# Reshaping an antibody against a Gimesia Nif11 domain protein

The target is a Nif11 domain-containing protein from Gimesia.

Target sequence: MTEKSPDDYREPLSSEAIAALSEEVAELVESCRGIFDQDELAGVDHYLNHNEPEMAFEGLLIDLINANRVPDSFDSDQWKRIAQTAGLPAGGVFDEDIWNKFCIWLEEKQ

Starting antibody Fv, with VH and VL each numbered sequentially: VH: EVQLVESGGGLVQPGGSLRLSCAASGFKFSYAAIHWVRQAPGKGLEWVAGIEIRFGDTYYADSVKGRFTISADTSKNTAYLQMNSLRAEDTAVYYCARILIGSSLFFFYWGQGTLVTVSS VL: DIQMTQSPSSLSASVGDRVTITCRASQDISERLAWYQQKPGKAPKLLISWASSLQSGVPSRFSGSGSGTDFTLTISSLQPEDFATYYCQQGYGTPLTFGQGTKVEIK

Backbone model:
């Protein structure tokens, strides 16, 4: 049994997993169009349209947390599951601390 | 652990050129948005230029457009500001700063700055 | 271009005072407003994003409010380490613009 190296990195998602994640993230982005306008979501849409749903999701989450906004139909269990599929517990590409921030932010919503 | 370290400042005559460097560590550089913000002695902050590294989009303030070029080298984790046709009003401390990708353009991380003096 | 107007340009205050700084945008910027603190010889530090969202590690005596064109930074009980210059900045669009700054000095 090998112990995790300090330099360990997450495994890339398969093409099928990327496609599935893209569909889920697209639904979440649509749920946020009532609380962010088109210009506010442009970066997220850009990543999604370039088949980078992990980065699209991380960008969306950064916006939610920093703006302190929640879509009407927010399902925290769904968002947590998608964050895990996107690999955020191992650290985001935009914000290494995104998972901790998200968990704290969710706790504040209860 | 995010670090941005500026270098390349100095004394230069009007009409001259300098290239500033912003060495980055502690984050995924190729996915970053890096900007330059300057501050003339005793004055406020002025945004200069920005780059979204992954897609290569660049942005410039009108006061520097055509004279300054922002770029990035992902093999060196370094952003650059090439400054040409320098004027006395370009004298400032130049900060490298990082925006987290998202809807709003806020500077979450800053370097300590490098001084550029444009004087005869 | 979006002009950001801060007031006052400077103020003198004592430890324990409540300090209020205002920032006005020349057009509606929604909540896309940041506040920075800068001490002499140092880089600016982000205090507040999205008009009111306090950054990690920033003391709770700092708060921000506003939307649209009018924004306020409040320090509820000024501490010795709070003597600095404060800047607002609109994150609505390029060119990104800052207020002229408010210097908070010890009385």
């Amino acid at each position: 049994m090998t112990e995790k190296s300090p330099d360990d990195y997450r495994e890339p998602l398969s093409s099928e997993a990327i496609a599935a994640l893209s569909e889920e993230v697209a639904e979440l982005v649509e749920s946020c169009r009532g609380i962010f306008d088109q210009d506010e979501l442009a970066g997220v849409d850009h990543y999604l349209n370039h088949n980078e749903p992990e980065m699209a999701f991380e960008g969306l989450l950064i916006d939610l947390i920093n703006a302190n906004r929640v879509p009407d139909s927010f399902d925290s269990d769904q968002w947590k599951r998608i964050a895990q599929t996107a690999g955020l517990p191992a650290g985001g590409v935009f914000d290494e601390d995104i998972w901790n921030k998200f968990c704290i932010w969710l706790e504040e919503k209860q | 652990e995010v670090q941005l370290v500026e270098s390349g400042g100095g004394l230069v005559q009007p009409g001259g050129s300098l290239r500033l460097s912003c060495a980055a560590s502690g984050f995924k550089f190729s996915y970053a948005a890096i900007h330059w913000v300057r501050q003339a002695p005793g004055k406020g902050l002025e945004w200069v230029a920005g780059i979204e590294i992954r897609f290569g989009d660049t942005y410039y303030a009108d006061s520097v457009k055509g004279r300054f070029t922002i770029s990035a080298d992902t093999s060196k984790n370094t952003a650059y500001l090439q400054m040409n046709s320098l004027r006395a009003e370009d004298t400032a401390v130049y900060y490298c700063a990082r925006i987290l990708i998202g809807s709003s353009l806020f500077f979450f991380y800053w370097g300590q700055g490098t001084l550029v003096t444009v004087s005869s | 271009d979006i002009q950001m107007t801060q007031s006052p340009s400077s103020l003198s205050a004592s430890v324990g005072d409540r300090v209020t700084i205002t920032c006005r945008a020349s057009q509606d910027i929604s909540e896309r407003l940041a506040w920075y603190q800068q001490k002499p010889g140092k880089a600016p530090k982000l205090l507040i994003s999205w008009a009111s969202s306090l950054q990690s590690g920033v003391p709770s005596r700092f708060s921000g409010s506003g939307s649209g064109t009018d924004f306020t930074l409040t320090i509820s009980s000024l501490q010795p380490e709070d003597f600095a210059t404060y800047y607002c900045q609109q994150g609505y669009g390029t060119p990104l613009t800052f207020g002229q700054g408010t210097k908070v000095e010890i009385k």

All structures and binding effects here are computed from a model's assessment of the interface, and none is measured.

## 1. What would you expect from VH R54->S/F55->I/S103->L with VL S30->G?

Expect much weaker binding. In the template, the best design so far, VH R54 forms a salt bridge with target E52, VH F55 rests against target H46 and Y47, and VH S103 hydrogen-bonds to target D63. VL S30 only grazes the target. The variant cannot be placed reliably, but losing a charge, a ring and a hydroxyl together plausibly explains the drop.

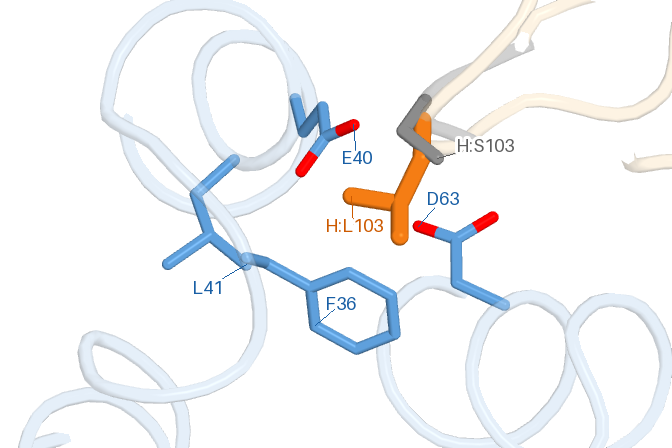
VH S103->L near target E40 and D63, with the old side chain gray, the new one orange and target residues blue. Only one of the repeated predictions is pictured each time, with dashes for its possible hydrogen bonds; the text counts only contacts that most of the models share.

## 2. How does VH K28->I/R54->L change affinity?

It is predicted to lower it. VH K28 lies against target V93, while VH R54 pairs with target E52. The new contacts are uncertain, though removing positive charges may be costly against such an acidic target.

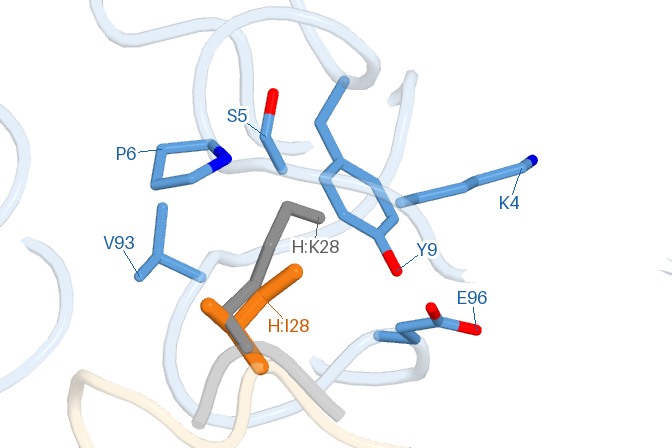
VH K28->I near target V93 and E96.

## 3. How does VH K28->H/F55->L/L100->A with VL W50->L compare with the template?

It is modelled to bind far more weakly, with no dependable pose. VL W50 spreads across target F36, E40, N66, A67 and R69, a patch leucine is probably too small to cover. The VH substitutions also alter side chains facing target V93, Y47 and F94, so the blame may be shared.

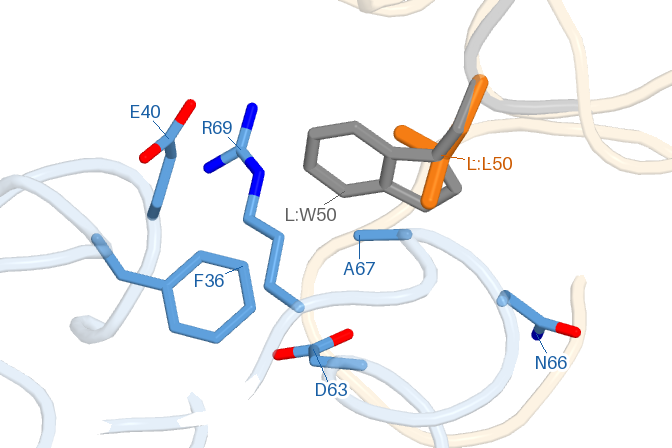
VL W50->L near target F36, N66 and R69, with the variant laid onto the template's pose.

## 4. What should happen with VH I101->S/S103->A and VL R32->H/W50->L?

Expect a large loss of binding. Besides shrinking VL W50, this variant gives up VH I101, which touches target Y47 and F94, and the VH S103 hydroxyl that bonds to target D63. Mostly neutral histidine is also unlikely to reproduce the salt bridges from VL R32 to target D37 and E40. The resulting complex is too uncertain to separate these effects.

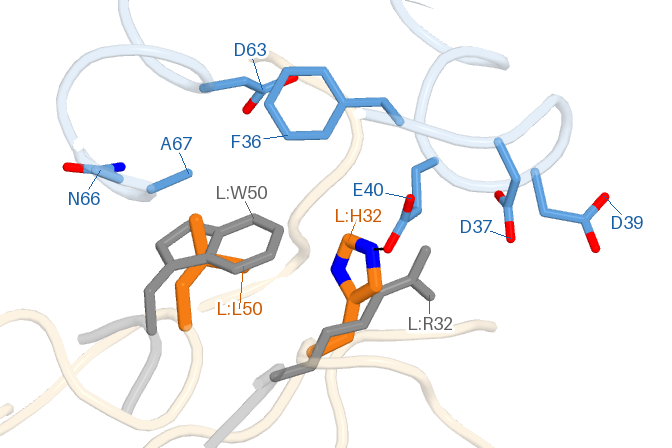
VL R32->H/W50->L near target F36, D37, E40 and N66.

## 5. What does VH Y31->Q/F55->M do to affinity?

Predicted affinity falls sharply. VH Y31 sits against target M55, V93 and F94, and VH F55 against target H46 and Y47. No trustworthy pose emerges, but flexible chains may fit these surfaces less well than flat rings do.

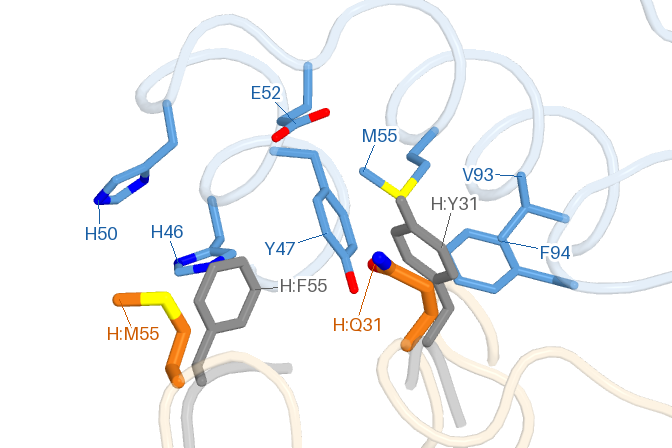
VH Y31->Q/F55->M near target H46, Y47, M55 and F94.

## 6. How well does VH Y31->I with VL E31->W bind?

It is computed to bind much more weakly than the template. Isoleucine keeps VH 31 hydrophobic but lacks the ring that meets target M55 and V93, while tryptophan cannot keep the salt bridge from VL E31 to target R69. With the binding geometry unresolved, either could be responsible.

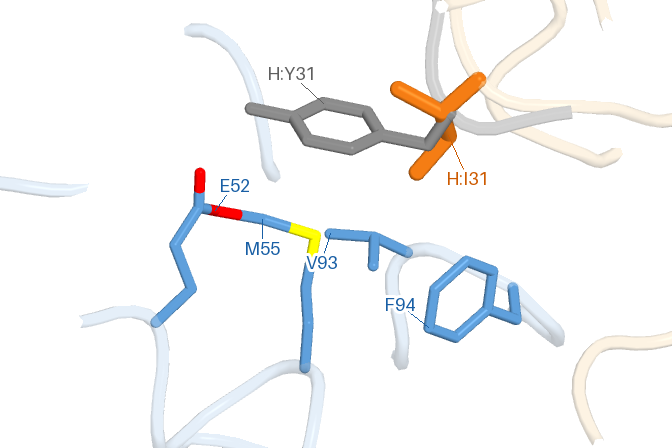
VH Y31->I near target M55, V93 and F94.

## 7. What would you expect from VH R54->M with VL E31->W?

Expect weaker binding. Both substitutions remove a charged partner, one for target E52 and one for target R69. The hydrophobic replacements presumably offer too little in return, although their contacts cannot be established.

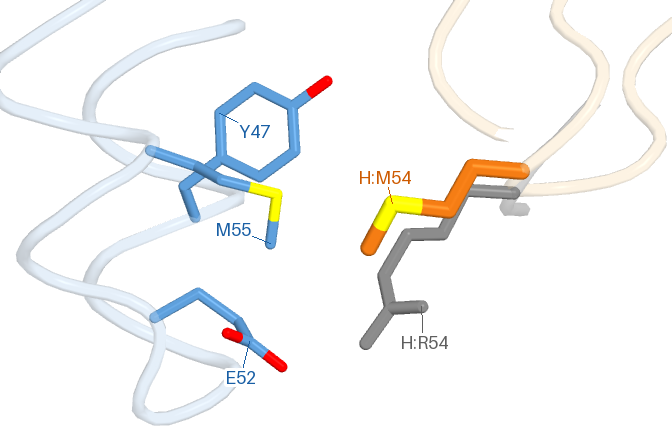
VH R54->M near target Y47, E52 and M55.

## 8. How does VH R54->L/F55->Y/I101->S with VL R32->F change affinity?

It is predicted to lower it greatly, leaving no clear pose. The arginines that pair with target E52, D37 and E40 disappear, as does the hydrophobic bulk of VH I101 against target Y47 and F94. Amid these changes, the effect of adding a hydroxyl at VH 55 cannot be read.

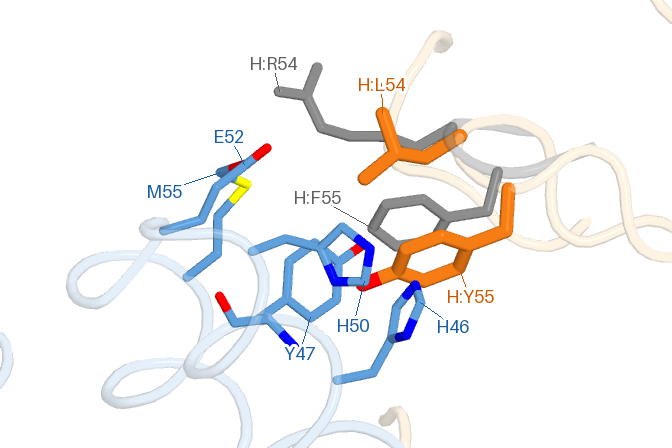
VH R54->L/F55->Y near target H46, Y47 and E52, with the variant laid onto the template's pose.

## 9. How does VH R54->Y/F55->Y/G102->S/L105->Y compare with the template?

It is modelled to bind more tightly, and becomes the new template. VH Y54 trades the salt bridge to target E52 for a hydrogen bond and also leans on target M55, suggesting that tyrosine suits this mixed polar and hydrophobic patch. VH Y55 keeps a ring against target H46 and Y47.

VH S102 and Y105 make no lasting target contact, but contacts elsewhere in their loop, CDR-H3, change. VH L100 settles against target D95 and VH I101 reaches target G59 and I62, while VH S103 loses its backbone hydrogen bond to target D63. No single substitution can take the credit.

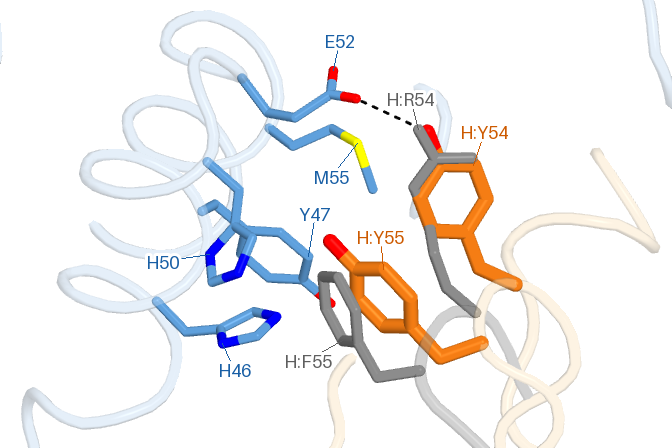
VH R54->Y/F55->Y near target H46, Y47, E52 and M55.

## 10. What should happen with VH I101->W and VL S49->P?

Expect stronger binding. VH W101 keeps isoleucine's contacts with target G59, I62 and F94, extends to target G43, V44 and Y47, and hydrogen-bonds to target D63. A broad ring system carrying an NH donor seems well matched to a hydrophobic hollow with an acidic edge.

In the framework, VL P49 gives up serine's hydrogen bond to the backbone of target N66. Elsewhere, VH K28 gains a salt bridge with target E96, and VL S53 meets target A67. Tryptophan is the likelier contributor, but it is not tested alone, and both substitutions enter the template.

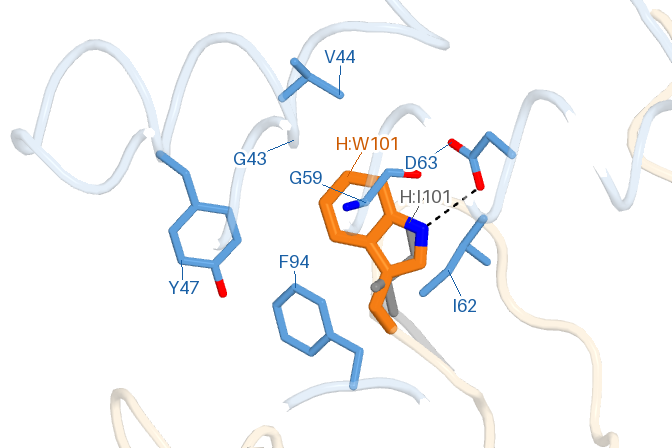
VH I101->W among target V44, Y47, I62, D63 and F94.

## 11. What does VH Y55->F with VL R32->E do to affinity?

Predicted affinity drops steeply. In the current template, VH Y55 hydrogen-bonds to target H46, and VL R32 forms a salt bridge with target D39 while touching target E40. Phenylalanine lacks the hydroxyl, and glutamate would bring negative charge toward those acids. Repulsion is a reasonable guess, though there is no reliable structure to support it.

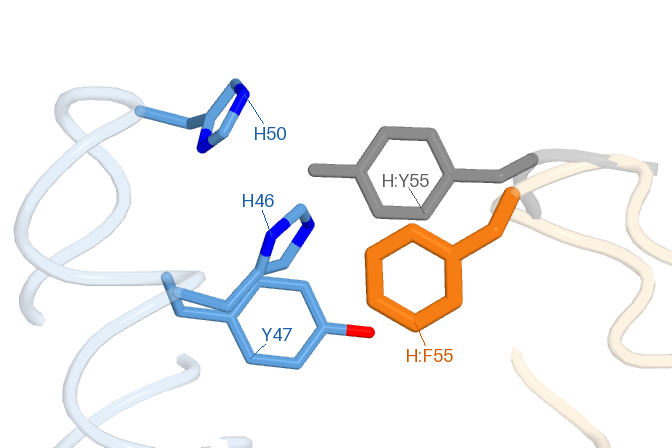
VH Y55->F near target H46, Y47 and H50, with the variant laid onto the template's pose.

## 12. How well does VH A33->G/Y54->R/W101->R/F108->L bind?

It is computed to bind far more weakly than the template, and its placement is uncertain. Arginine probably fills the hollow around VH W101 poorly, even with target D63 nearby. The variant also loses the rings that VH Y54 and F108 set against target M55 and N66, respectively. VH A33 has no steady contact to lose.

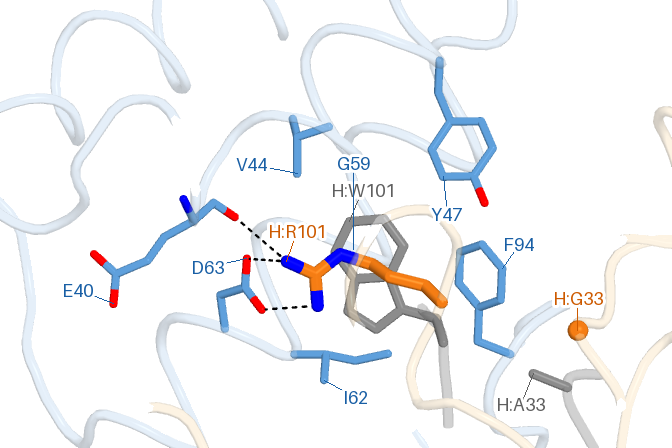
VH A33->G/W101->R with target Y47, I62, D63 and F94.

## 13. What would you expect from VH Y55->F/S103->A with VL S53->D/Y92->R?

Expect much weaker binding. The VH substitutions strip the hydroxyls that bond to target H46 and D63. Aspartate's side chain cannot donate a hydrogen bond as VL S53 may to the backbone of target N66. VL Y92 only brushes target D39, and without a credible pose, arginine's effect there is unknown.

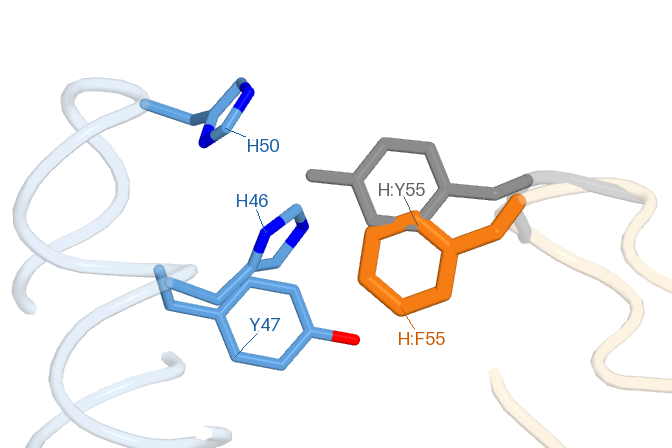
VH Y55->F beside target H46 and Y47, with the variant overlaid on the template's pose.

## 14. How does VL R32->W/S53->R change affinity?

It is predicted to lower it substantially, despite new contacts. VL W32 hydrogen-bonds to target E40 but forfeits the salt bridge with target D39. VL R53 pairs with target E108 in place of serine's bond to the target N66 backbone.

The pose also shifts. VH S104 gains a hydrogen bond to target D63, but VH K28 loses its salt bridge with target E96, VH Y55 its hydrogen bond to target H46, and VH F108 its contact with target N66. The local gains appear to come at the expense of the wider fit.

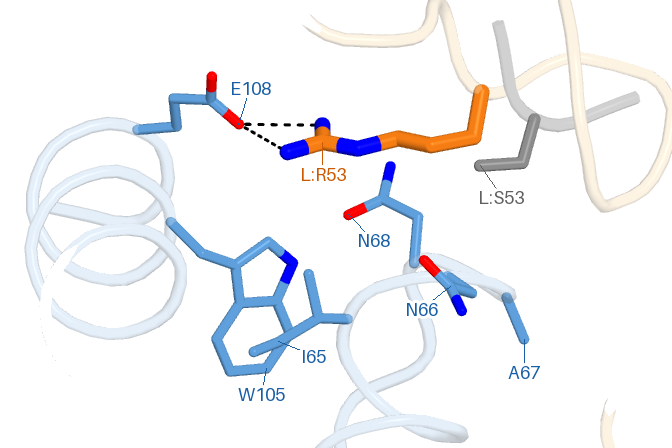
VL S53->R near target N66, A67 and E108.

## 15. How does VH T58->I with VL E31->S compare with the template?

It is modelled to bind more tightly, so both substitutions carry forward. VL S31 replaces the salt bridge to target R69 with a hydrogen bond, and neither residue at VH 58 consistently touches the target. These contacts do not explain the gain. Shedding a negative charge near an acidic surface may help, as may an indirect effect of VH I58.

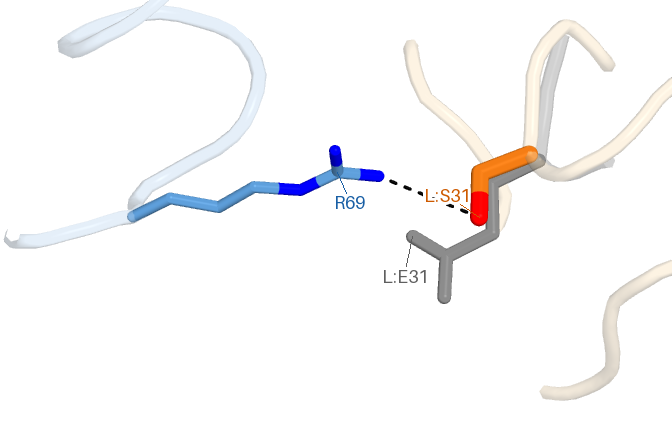
VL E31->S beside target R69.

## 16. What should happen with VH E52->Y/Y55->F?

Expect weaker binding. VH F55 still rests against target H46 and Y47 but loses the hydrogen bond to that histidine, while VH 52 makes no stable target contact before or after. Elsewhere, VH Y31 gains contact with target F94 and VH K28 parts from target D8. The missing hydroxyl is the simplest explanation, though VH Y52 could contribute.

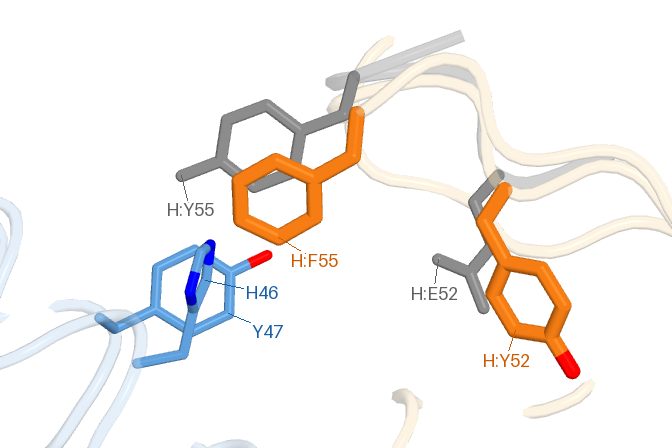
VH E52->Y/Y55->F with target H46 and Y47.

## 17. What does VH Y31->F/Y54->L with VL S31->G/R32->Q do to affinity?

Predicted affinity falls a long way. VH F31 preserves the contacts with target M55 and V93 and adds target F94, but VH L54 lets go of target E52 and M55. VL G31 loses the hydrogen bond to target R69, and VL Q32 loses the one to the target D39 backbone and only skims target E40. VL S30 and W50 also separate from target E40, and the latter from target D63, suggesting accumulated losses across both chains.

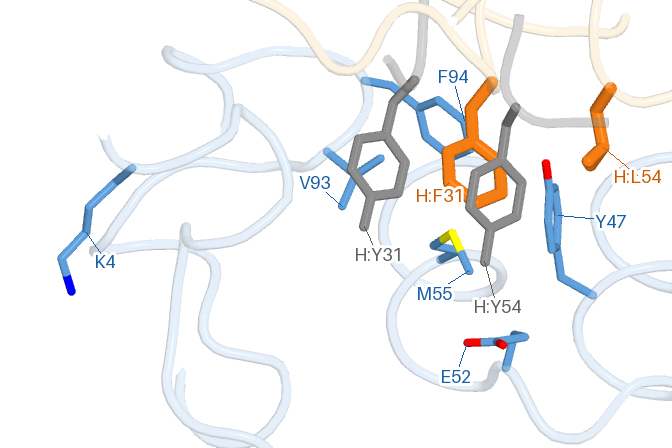
VH Y31->F/Y54->L near target E52, M55, V93 and F94.

## What this target wants from a binder

The best design is variant 15, predicted to bind far better than the start and modelled with a confident interface. It carries VH R54->Y/F55->Y/T58->I/I101->W/G102->S/L105->Y and VL E31->S/S49->P.

Final sequence: VH: EVQLVESGGGLVQPGGSLRLSCAASGFKFSYAAIHWVRQAPGKGLEWVAGIEIYYGDIYYADSVKGRFTISADTSKNTAYLQMNSLRAEDTAVYYCARILWSSSYFFFYWGQGTLVTVSS VL: DIQMTQSPSSLSASVGDRVTITCRASQDISSRLAWYQQKPGKAPKLLIPWASSLQSGVPSRFSGSGSGTDFTLTISSLQPEDFATYYCQQGYGTPLTFGQGTKVEIK

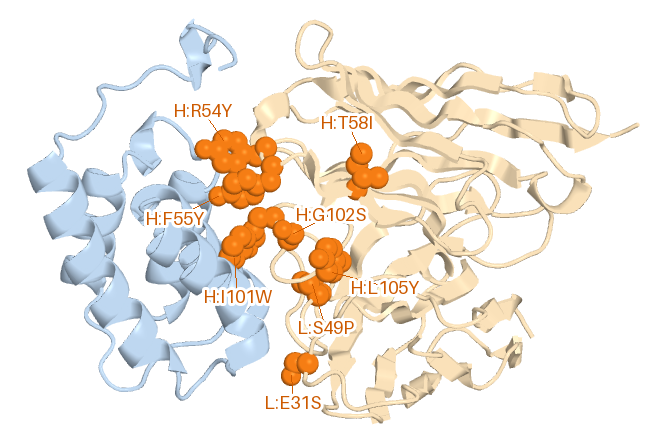
The final complex, with the target pale blue, the binder pale orange and side chains that differ from the start as orange spheres.

The predictions favor aromatic side chains that can also form hydrogen bonds: tryptophan at VH 101 among target Y47, I62, D63 and F94, tyrosine at VH 54 for target E52 and M55, and tyrosine at VH 55 for target H46 and Y47. They also favor keeping the broad face of VL W50 and the rings at VH 31 and 108.

Around these, the preferred design has basic residues near target acids, with VH K28 at target E96 and VL R32 beside target D39 and E40. Small serines at VH 103, VL 31 and VL 53 bond to target D63, R69 and the N66 backbone, respectively.

Because the substitutions come in groups, each positional preference is an inference. Together, the predictions argue against trading contacting rings for aliphatic chains, removing bonded hydroxyls, placing acids at VL 32 or 53, and gaining a new salt bridge at the cost of the overall fit.